# Substitutions in a minibinder against a bAvd-like domain-containing protein

The surface covered by the binder was a largely helical face of the bAvd-like domain-containing protein from Candidatus Moranbacteria, where leucines and aromatic side chains lay among lysines and other polar residues. All structures and outcomes described here came from computational prediction and assessment of the interface, not from measurement.

Target sequence: MPKTDQLPIYLKLWLLLKYSYKMTGNFPRNHKHTIGQDLLNLGWQCIDLIFIINSADNEKKNGSIKQLSLKFDQLKMRFRMVAETEIISPKQLAHIYENYLYPIGDQIGSWQKWAIEEEAKSINNKTINNDADNI

Starting binder sequence: DLEELEKLVRSALKEMDEEDDEDFDEDDLKELDKMEKLTKMVEKFVKNMDDKTANSVMNIVMKLMKPHLAKMFGKIYKDSQ

Folding the sequences together gives this model.
């Protein structure tokens, strides 16, 4: 049972957000308050979702983890956009993926796999009970 | 202000240096190590708890850490002004 899987995700998201504040602080002014701020906001939204997921019953966590996964995909797209527009270098983007985005993505995926299994267990139990009542 | 101008110049110079192969600050590596140690300590603490109790403990741990983690950004933000 992955009792603490949320903690490595939470901590790495904080480190990614710390890195992102330093990175966007170096953006040209016209990008700092546009794409830079948008990227930081998405980072904060990912962190907030960890609390929502943790508060849900285990059999209901899959839906909330899907929301985290979608938000994290949006955050990854923002990092790719700033690299494609040459605001950061390809080497810097590669570093961000290797140290933050890949590990966080893998951990979200593992957490979601577990939550799908928990949801399936709950649905199976309800199906069995409903069949008995229908007799 | 001369301090504002100096910050603008430093920001421009950092922009020019962004192509460097950087490990992204030794302070970040130290924070990763601290966070790994914290994660292992929490794992040991919750290892024999049921899932509901462990979830409650994890929520408390994350809430206790939030002010500390947010304080790191105050330092970075102040230095970048």
């Amino acid at each position: 049972m992955p009792k603490t899987d949320q903690l490595p995700i939470y901590l790495k998201l904080w480190l990614l957000l710390k890195y992102s504040y330093k990175m966007t602080g170096n953006f040209p002014r016209n990008h700092k308050h546009t794409i830079g701020q948008d990227l930081l906001n998405l980072g904060w939204q990912c962190i907030d979702l960890i609390f929502i997921i943790n508060s849900a019953d285990n059999e209901k966590k899959n839906g909330s983890i899907k929301q985290l996964s979608l938000k994290f995909d949006q955050l990854k797209m923002r990092f790719r956009m700033v690299a494609e527009t040459e605001i950061i270098s390809p080497k810097q983007l590669a570093h961000i993926y290797e140290n933050y985005l890949y590990p966080i993505g893998d951990q979200i995926g593992s957490w979601q796999k577990w939550a799908i299994e928990e949801e399936a267990k709950s649905i199976n139990n309800k199906t069995i009970n409903n069949d008995a009542d229908n007799i | 202000d001369l301090e504002e101008l100096e910050k603008l110049v430093r920001s421009a110079l950092k922009e020019m240096d962004e192509e460097d192969d950087e490990d992204f600050d030794e302070d970040d590596l130290k924070e990763l190590d601290k966070m790994e140690k914290l994660t292992k300590m929490v794992e040991k603490f919750v290892k024999n708890m049921d899932d509901k109790t462990a979830n409650s403990v994890m929520n408390i741990v994350m809430k206790l850490m939030k002010p500390h983690l947010a304080k790191m950004f105050g330092k970075i933000y102040k230095d970048s002004q």

The 81-residue binder initially engaged through two helices. Its second helix ran along target Leu7, Leu11 and Leu15, while its third covered target Tyr10, Trp14, Trp44 and Phe51. Each round began from the best design so far and was compared with it.

## Round 1: Asn11 and Arg55

Asparagine in place of Ser11 and arginine in place of Asn55 left predicted affinity about the same. Binder position 11 had no stable contact in either form. Arg55 kept the backbone hydrogen bond to target Asn54 and added a salt bridge to target Asp57, perhaps too exposed to solvent to matter. The starting design was retained.

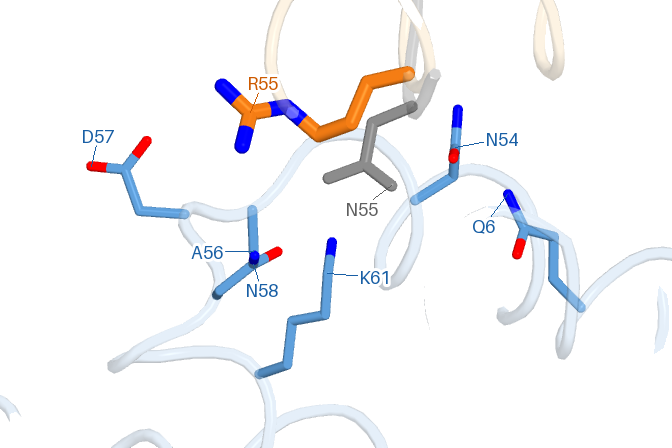
Arginine (orange) in place of Asn55 (gray), with target residues including Asn54 and Asp57 in blue. Only one of the repeated predictions is pictured each time, with dashes for its possible hydrogen bonds; only those that persist from model to model count as bonds in the text.

## Round 2: Leu19 and Tyr22

With leucine in place of Glu19 and tyrosine in place of Glu22, predicted affinity hardly moved. Neither position engaged the target consistently before or after, and neither substitution was kept.

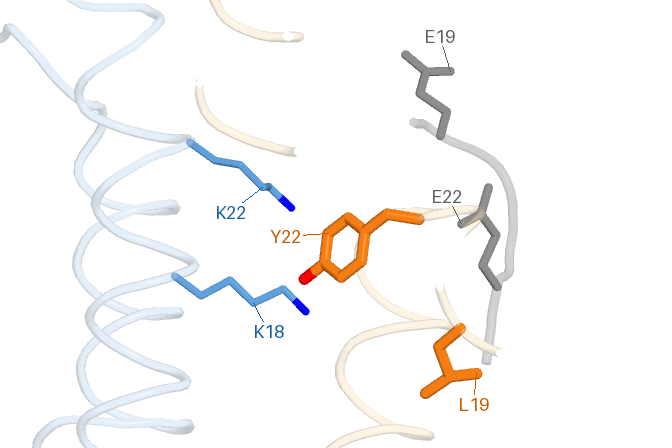
Leucine in place of Glu19 and tyrosine in place of Glu22, with target Lys18 and Lys22 and the old binder overlaid on the new pose.

## Round 3: Ile58 and Phe62

Isoleucine in place of Met58 and phenylalanine in place of Met62 made predicted affinity rise sharply. Phe62 preserved the methionine's contacts with target Tyr10, Ile50, Phe51 and Asn54 and also reached target Gln6 and Leu7. Ile58 stayed against target Thr4 and Gln6 but let go of Leu7. The pose shifted, bringing binder Leu13 and Met16 onto target Trp14.

A rigid aromatic ring plausibly filled this mostly hydrophobic site better than flexible methionine, although the substitutions were not tested separately. Both were carried forward.

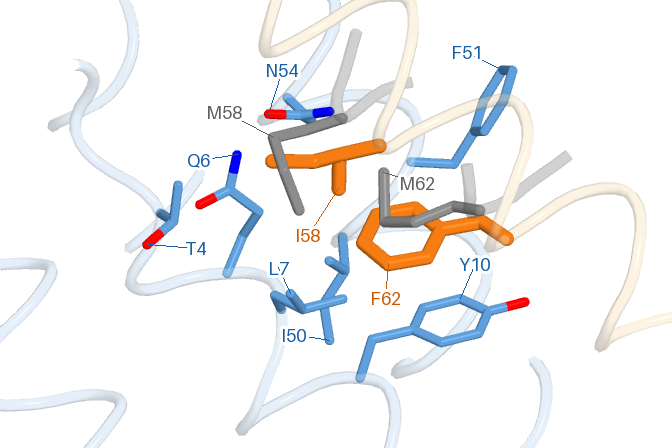
Isoleucine in place of Met58 and phenylalanine in place of Met62, with target Gln6, Leu7, Tyr10 and Phe51.

## Round 4: Val43, Trp76 and Leu77

Valine in place of Glu43, tryptophan in place of Ile76 and leucine in place of Tyr77 gave far lower predicted affinity. Previously, Glu43 had grazed target Thr4 and Leu7, Ile76 had rested on target Tyr21, and Tyr77 on target Lys32 and Leu40. The variant could not be placed reliably, so its contacts offered no explanation, and it was dropped.

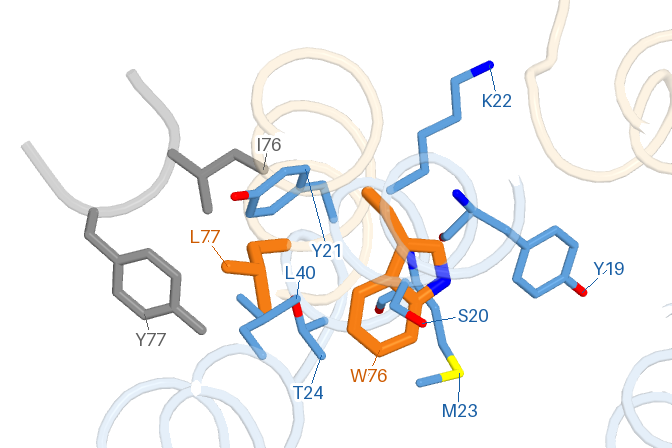
Tryptophan in place of Ile76 and leucine in place of Tyr77, overlaid on the earlier pose near target Tyr21 and Leu40.

## Round 5: Glu28

Glutamate in place of Asp28 made little difference to predicted affinity. The longer side chain kept the contact with target Tyr19 and the hydrogen bond to target His95, and added a bond to target Tyr100. Binder Asp25 lost its contact with target His95, possibly offsetting the gain. Aspartate stayed.

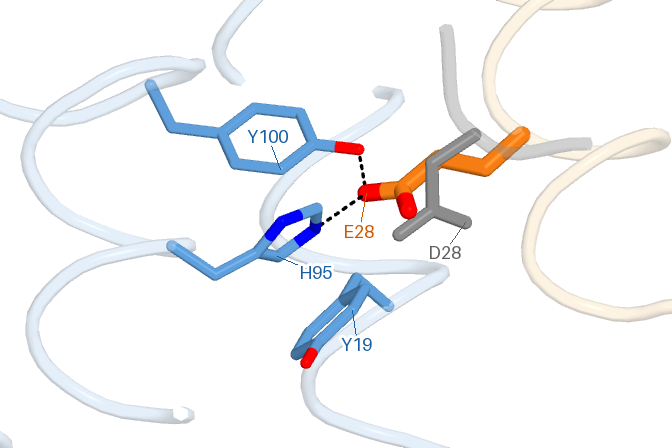
Glutamate in place of Asp28, with target Tyr19, His95 and Tyr100.

## Round 6: Ser59 and Ile77

With serine in place of Asn59 and isoleucine in place of Tyr77, predicted affinity fell steeply. Asn59 had lain against target Phe51 and hydrogen-bonded to target Asn54 and Ser55; the shorter serine kept only the bond to Asn54. Ile77 lost the tyrosine's contacts altogether. Either loss could have contributed, and the pair was discarded.

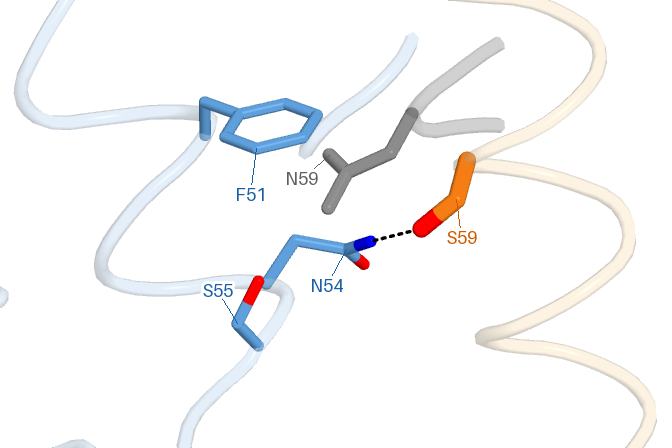
Serine in place of Asn59, with target Phe51, Asn54 and Ser55.

## Round 7: Glu39 and Gln72

Glutamate in place of Thr39 and glutamine in place of Met72 lowered predicted affinity. Glu39 still met target Leu7 and Pro8, but Gln72 only brushed target Lys18, against which methionine had packed. Binder Leu38 also lost contact with target Leu11. Looser packing may have been responsible, and neither substitution was retained.

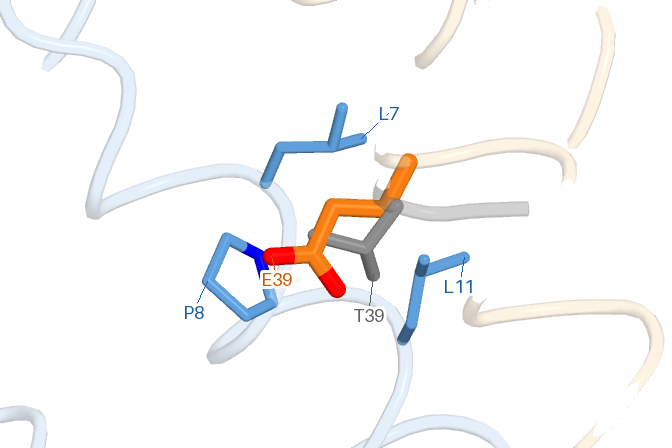
Glutamate in place of Thr39, with target Leu7, Pro8 and Leu11.

## Round 8: Glu32, Ala58 and Phe77

Combining glutamate in place of Leu32, alanine in place of Ile58 and phenylalanine in place of Tyr77 left predicted affinity far lower. No reliable pose emerged, and the variant was set aside. Leu32 had covered target Leu15, Asn99 and Tyr100, and Ile58 target Thr4 and Gln6. Adding charge at one site and removing bulk at the other were plausible but unproven causes.

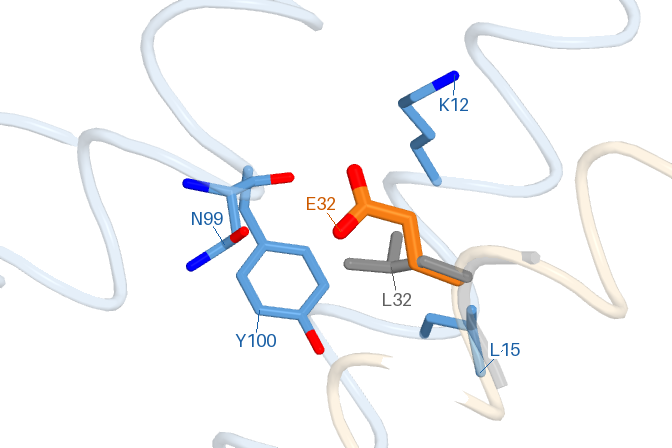
Glutamate in place of Leu32, overlaid on the earlier pose near target Leu15, Asn99 and Tyr100.

## Round 9: Glu28, Phe32 and Glu39

With glutamate in place of both Asp28 and Thr39, and phenylalanine in place of Leu32, predicted affinity held level. Glu28 again reached target Tyr100, and Phe32 touched the same residues as leucine. Glu39 gained contact with target Leu11 as binder Leu38 lost it. Gains and losses apparently balanced, and the best design so far stood.

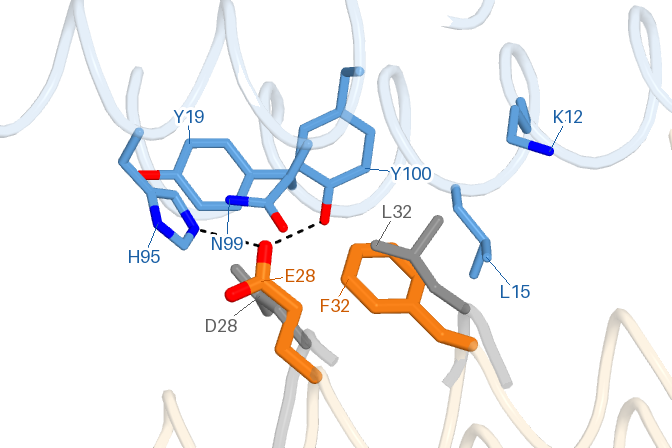
Glutamate in place of Asp28 and phenylalanine in place of Leu32, with target Leu15, His95 and Tyr100.

## Round 10: Glu28, Ile73 and Glu77

Glutamate in place of both Asp28 and Tyr77, with isoleucine in place of Phe73, gave higher predicted affinity. Glu28 hydrogen-bonded to target His95 and Tyr100. Ile73 remained on target Tyr21 and Trp44 but left Leu40, while position 77 moved from target Lys32 and Leu40 to Tyr21. Binder Ile76 gained contact with target Lys22.

Since Glu28 alone had been neutral, the gain probably involved the repacked end of the third helix, though positions 73 and 77 could not be told apart. All three substitutions were carried forward.

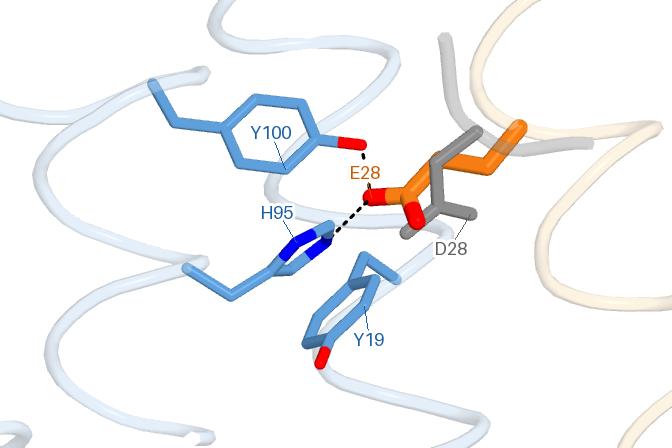
Glutamate in place of Asp28, beside target Tyr19, His95 and Tyr100.

## Round 11: Phe32, Glu39 and Gln72

Phenylalanine in place of Leu32, glutamate in place of Thr39 and glutamine in place of Met72 left predicted affinity essentially unchanged. Phe32 kept the leucine's partners, Glu39 reached target Leu11, and Gln72 traded contact with target Trp14 for a hydrogen bond to target Lys18. The penalty of round 7 thus seemed to depend on the surrounding sequence. None was adopted.

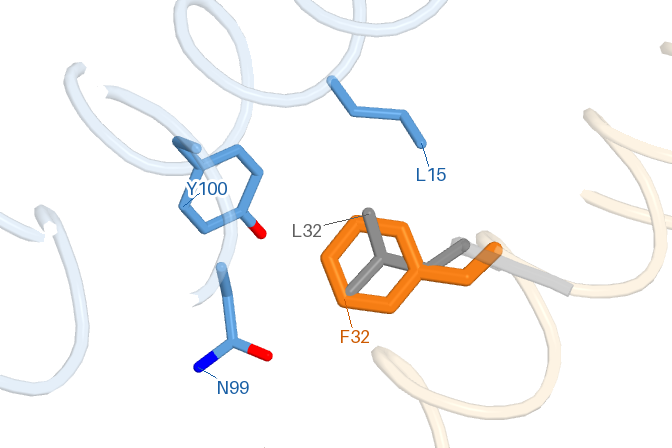
Phenylalanine in place of Leu32, with target Leu15, Asn99 and Tyr100.

## Round 12: Lys6 and Phe32

With lysine in place of Glu6 and phenylalanine in place of Leu32, predicted affinity was again similar. Binder position 6 made no lasting contact, and the larger ring at 32 found nothing beyond target Leu15, Asn99 and Tyr100. Leucine appeared sufficient, and the design stayed as it was.

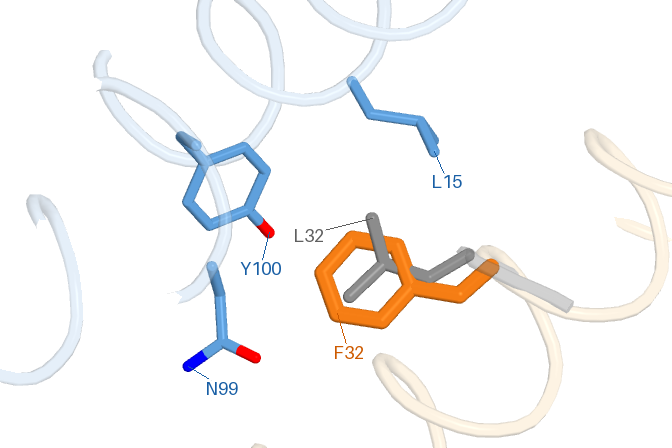
Phenylalanine in place of Leu32, beside target Leu15, Asn99 and Tyr100.

## Round 13: Leu52, Tyr62 and Phe77

Leucine in place of Lys52, tyrosine in place of Phe62 and phenylalanine in place of Glu77 brought a large fall in predicted affinity. Lys52 had only skimmed target Asp57 and Glu77 had met target Tyr21, whereas Phe62 had sat among target Leu7, Tyr10, Ile50 and Phe51. A hydroxyl might fit poorly there, but with simultaneous changes and no trustworthy pose, this remained conjecture. The variant was dropped.

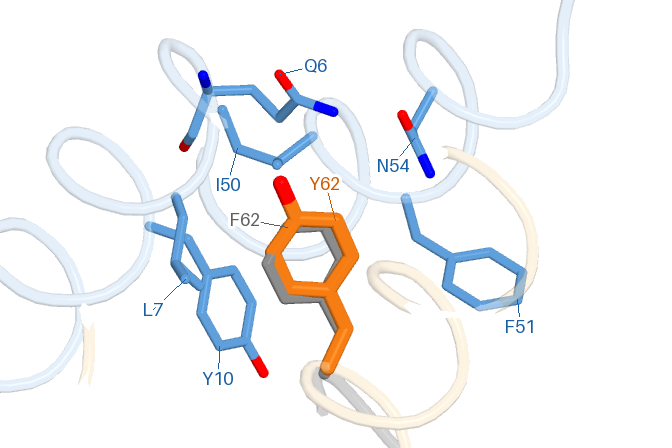
Tyrosine in place of Phe62, overlaid on the earlier pose among target Leu7, Tyr10, Ile50 and Phe51.

## Round 14: His59 and Val73

With histidine in place of Asn59 and valine in place of Ile73, predicted affinity was much lower. His59 still touched target Phe51 but lost the hydrogen bonds to target Asn54 and Ser55. The smaller Val73 kept target Tyr21 but no longer reached Trp44. Both losses may have mattered, and neither substitution was kept.

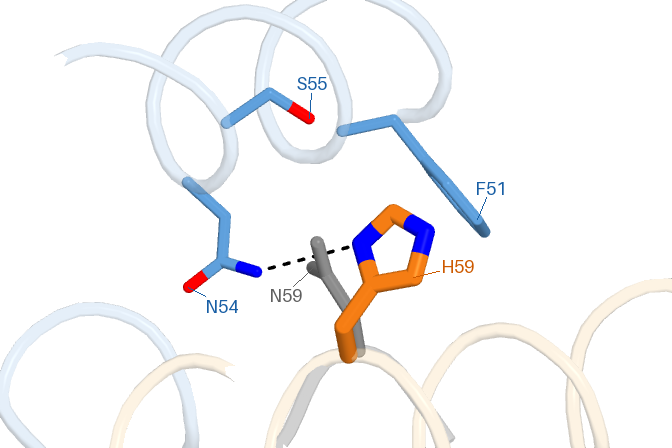
Histidine in place of Asn59, with target Phe51, Asn54 and Ser55.

## Round 15: Phe52 and Phe80

Phenylalanine in place of both Lys52 and Ser80 had no appreciable effect on predicted affinity. Phe52 found no stable partner. Where serine had grazed target Gly25, Phe80 lay against target Lys22, Gly25 and Asn26, a polar rim that probably offered a ring little hydrophobic burial. The pair was not retained.

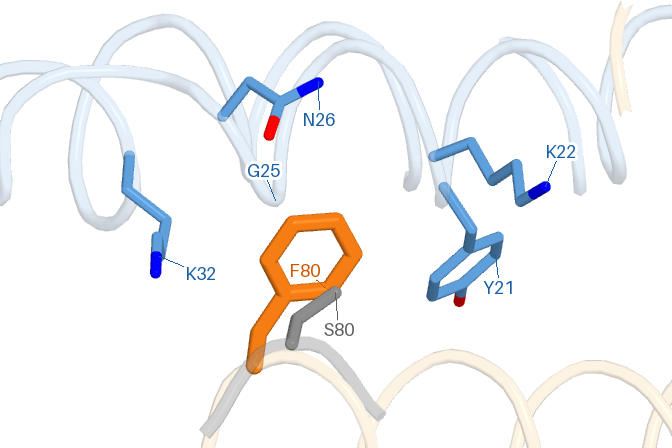
Phenylalanine in place of Ser80, with target Lys22, Gly25 and Asn26.

## Round 16: Glu39

On its own, glutamate in place of Thr39 left predicted affinity about level. It preserved contact with target Leu7 and Pro8, presumably through its methylene groups. The salt bridge from binder Asp20 to target Lys18 was among the contacts lost without evident cost. Threonine remained.

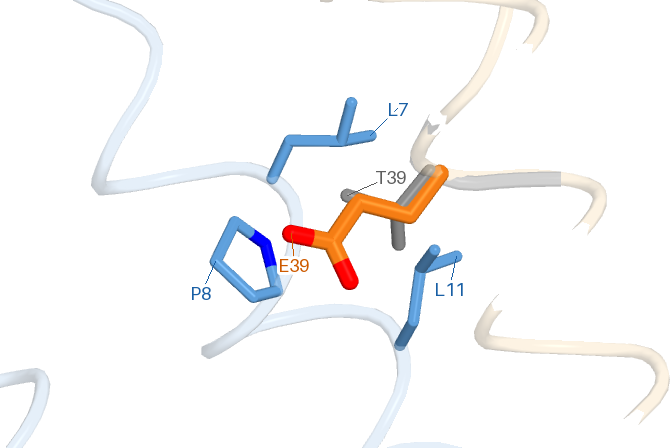
Glutamate in place of Thr39, beside target Leu7, Pro8 and Leu11.

## Round 17: Val59

Valine in place of Asn59 was enough to make predicted affinity fall sharply. Valine touched target Asn54 but lost the contact with target Phe51 and the hydrogen bonds to Asn54 and Ser55. Neighbouring binder residues Phe62 and Lys63 also lost contacts. Consistent with rounds 6 and 14, this suggested that the site needed both the reach and the hydrogen-bonding geometry of asparagine, which was retained.

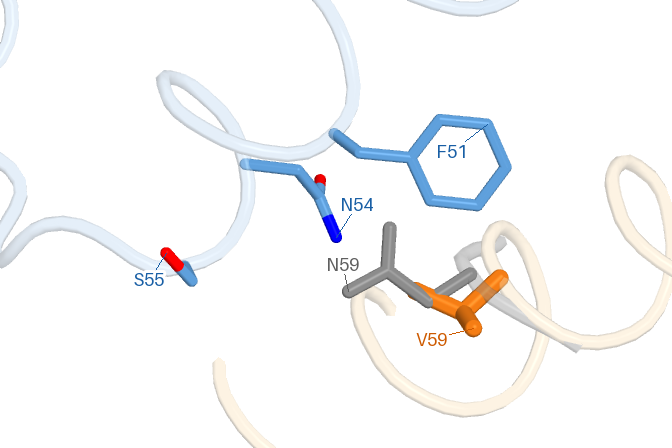
Valine in place of Asn59, with target Phe51, Asn54 and Ser55.

## Round 18: Ile32, Asn38 and Gly54

Isoleucine in place of Leu32, asparagine in place of Leu38 and glycine in place of Ala54 gave much lower predicted affinity. Ile32 kept only target Leu15, Asn38 lost target Leu11, and Gly54 lost target Pro2. The binder's first helix also came away from target Trp14. Packing thinned too widely to blame one substitution, and all were discarded.

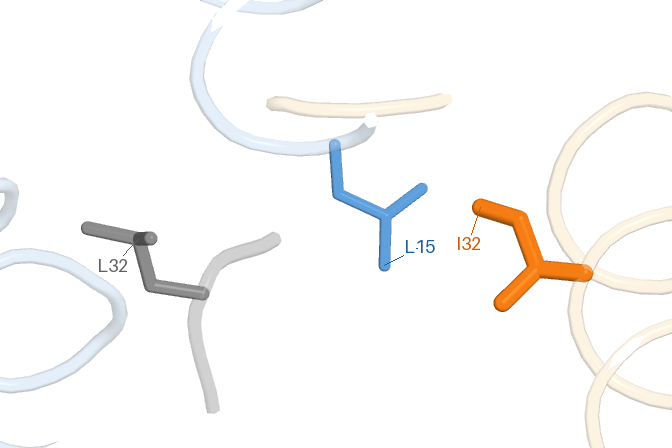
Isoleucine in place of Leu32 near target Leu15, with the old binder overlaid on the new pose.

## Round 19: Asp24

With aspartate in place of Phe24, predicted affinity rose. Phenylalanine had leaned on target Tyr19 and Lys22, while aspartate made no persistent contact, so the contacts did not explain the gain. A negative charge may have suited the nearby target lysines or stabilised the start of the binder's second helix. The substitution was kept.

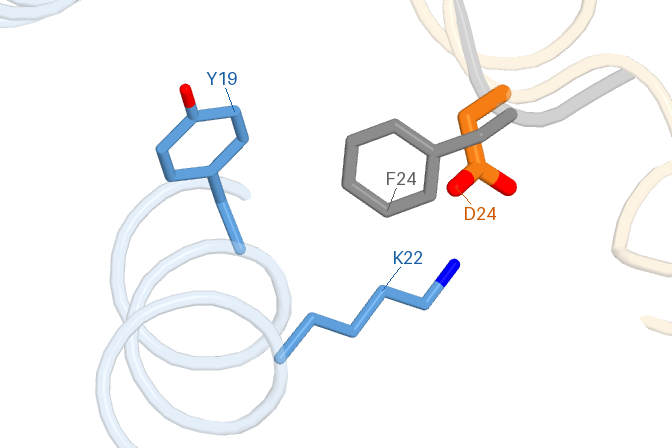
Aspartate in place of Phe24, with target Tyr19 and Lys22.

## The combined substitutions

The best design overall carried Asp24, Glu28, Ile58, Phe62, Ile73 and Glu77. Its predicted affinity was far higher than that of the starting binder, and its interface was modelled with confidence.

Final binder sequence: DLEELEKLVRSALKEMDEEDDEDDDEDELKELDKMEKLTKMVEKFVKNMDDKTANSVINIVFKLMKPHLAKMIGKIEKDSQ

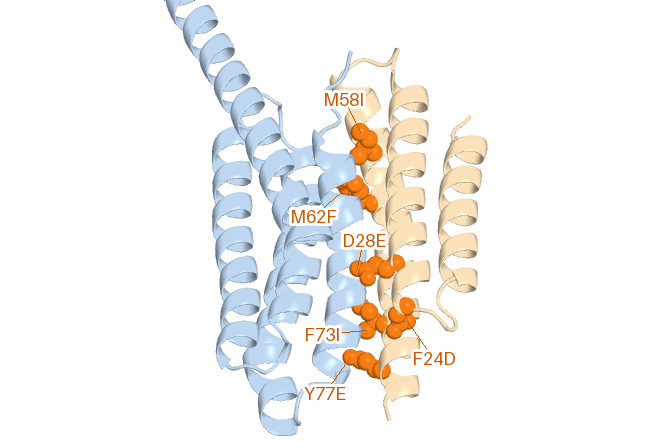
The final complex, with the target pale blue, the binder pale orange and side chains differing from the start as orange spheres.

## What the predictions favored

On the binder's third helix, the predictions favored phenylalanine at 62, paired with isoleucine at 58, to cover the site around target Gln6, Leu7, Tyr10 and Phe51. Beside them, they favored asparagine at 59 for hydrogen bonds to target Asn54 and Ser55. Isoleucine at 73 and glutamate at 77 together suited the region around target Tyr21.

On the second helix, they favored leucine or phenylalanine at 32 against target Leu15 and Tyr100, accepted either acidic residue at 28, and preferred aspartate to phenylalanine at 24. Hydrophobic binder residues at 13, 16, 35, 65 and 69 surrounded target Trp14, although these positions were never varied.

The predictions argued most clearly against replacing binder Asn59. Less directly, they disfavored combinations that shrank or added polarity to the hydrophobic side chains at 32, 38, 58, 62 and 73 of the final binder. Extra contacts at the polar rim, whether a salt bridge or an aromatic ring, brought no predicted gain in affinity.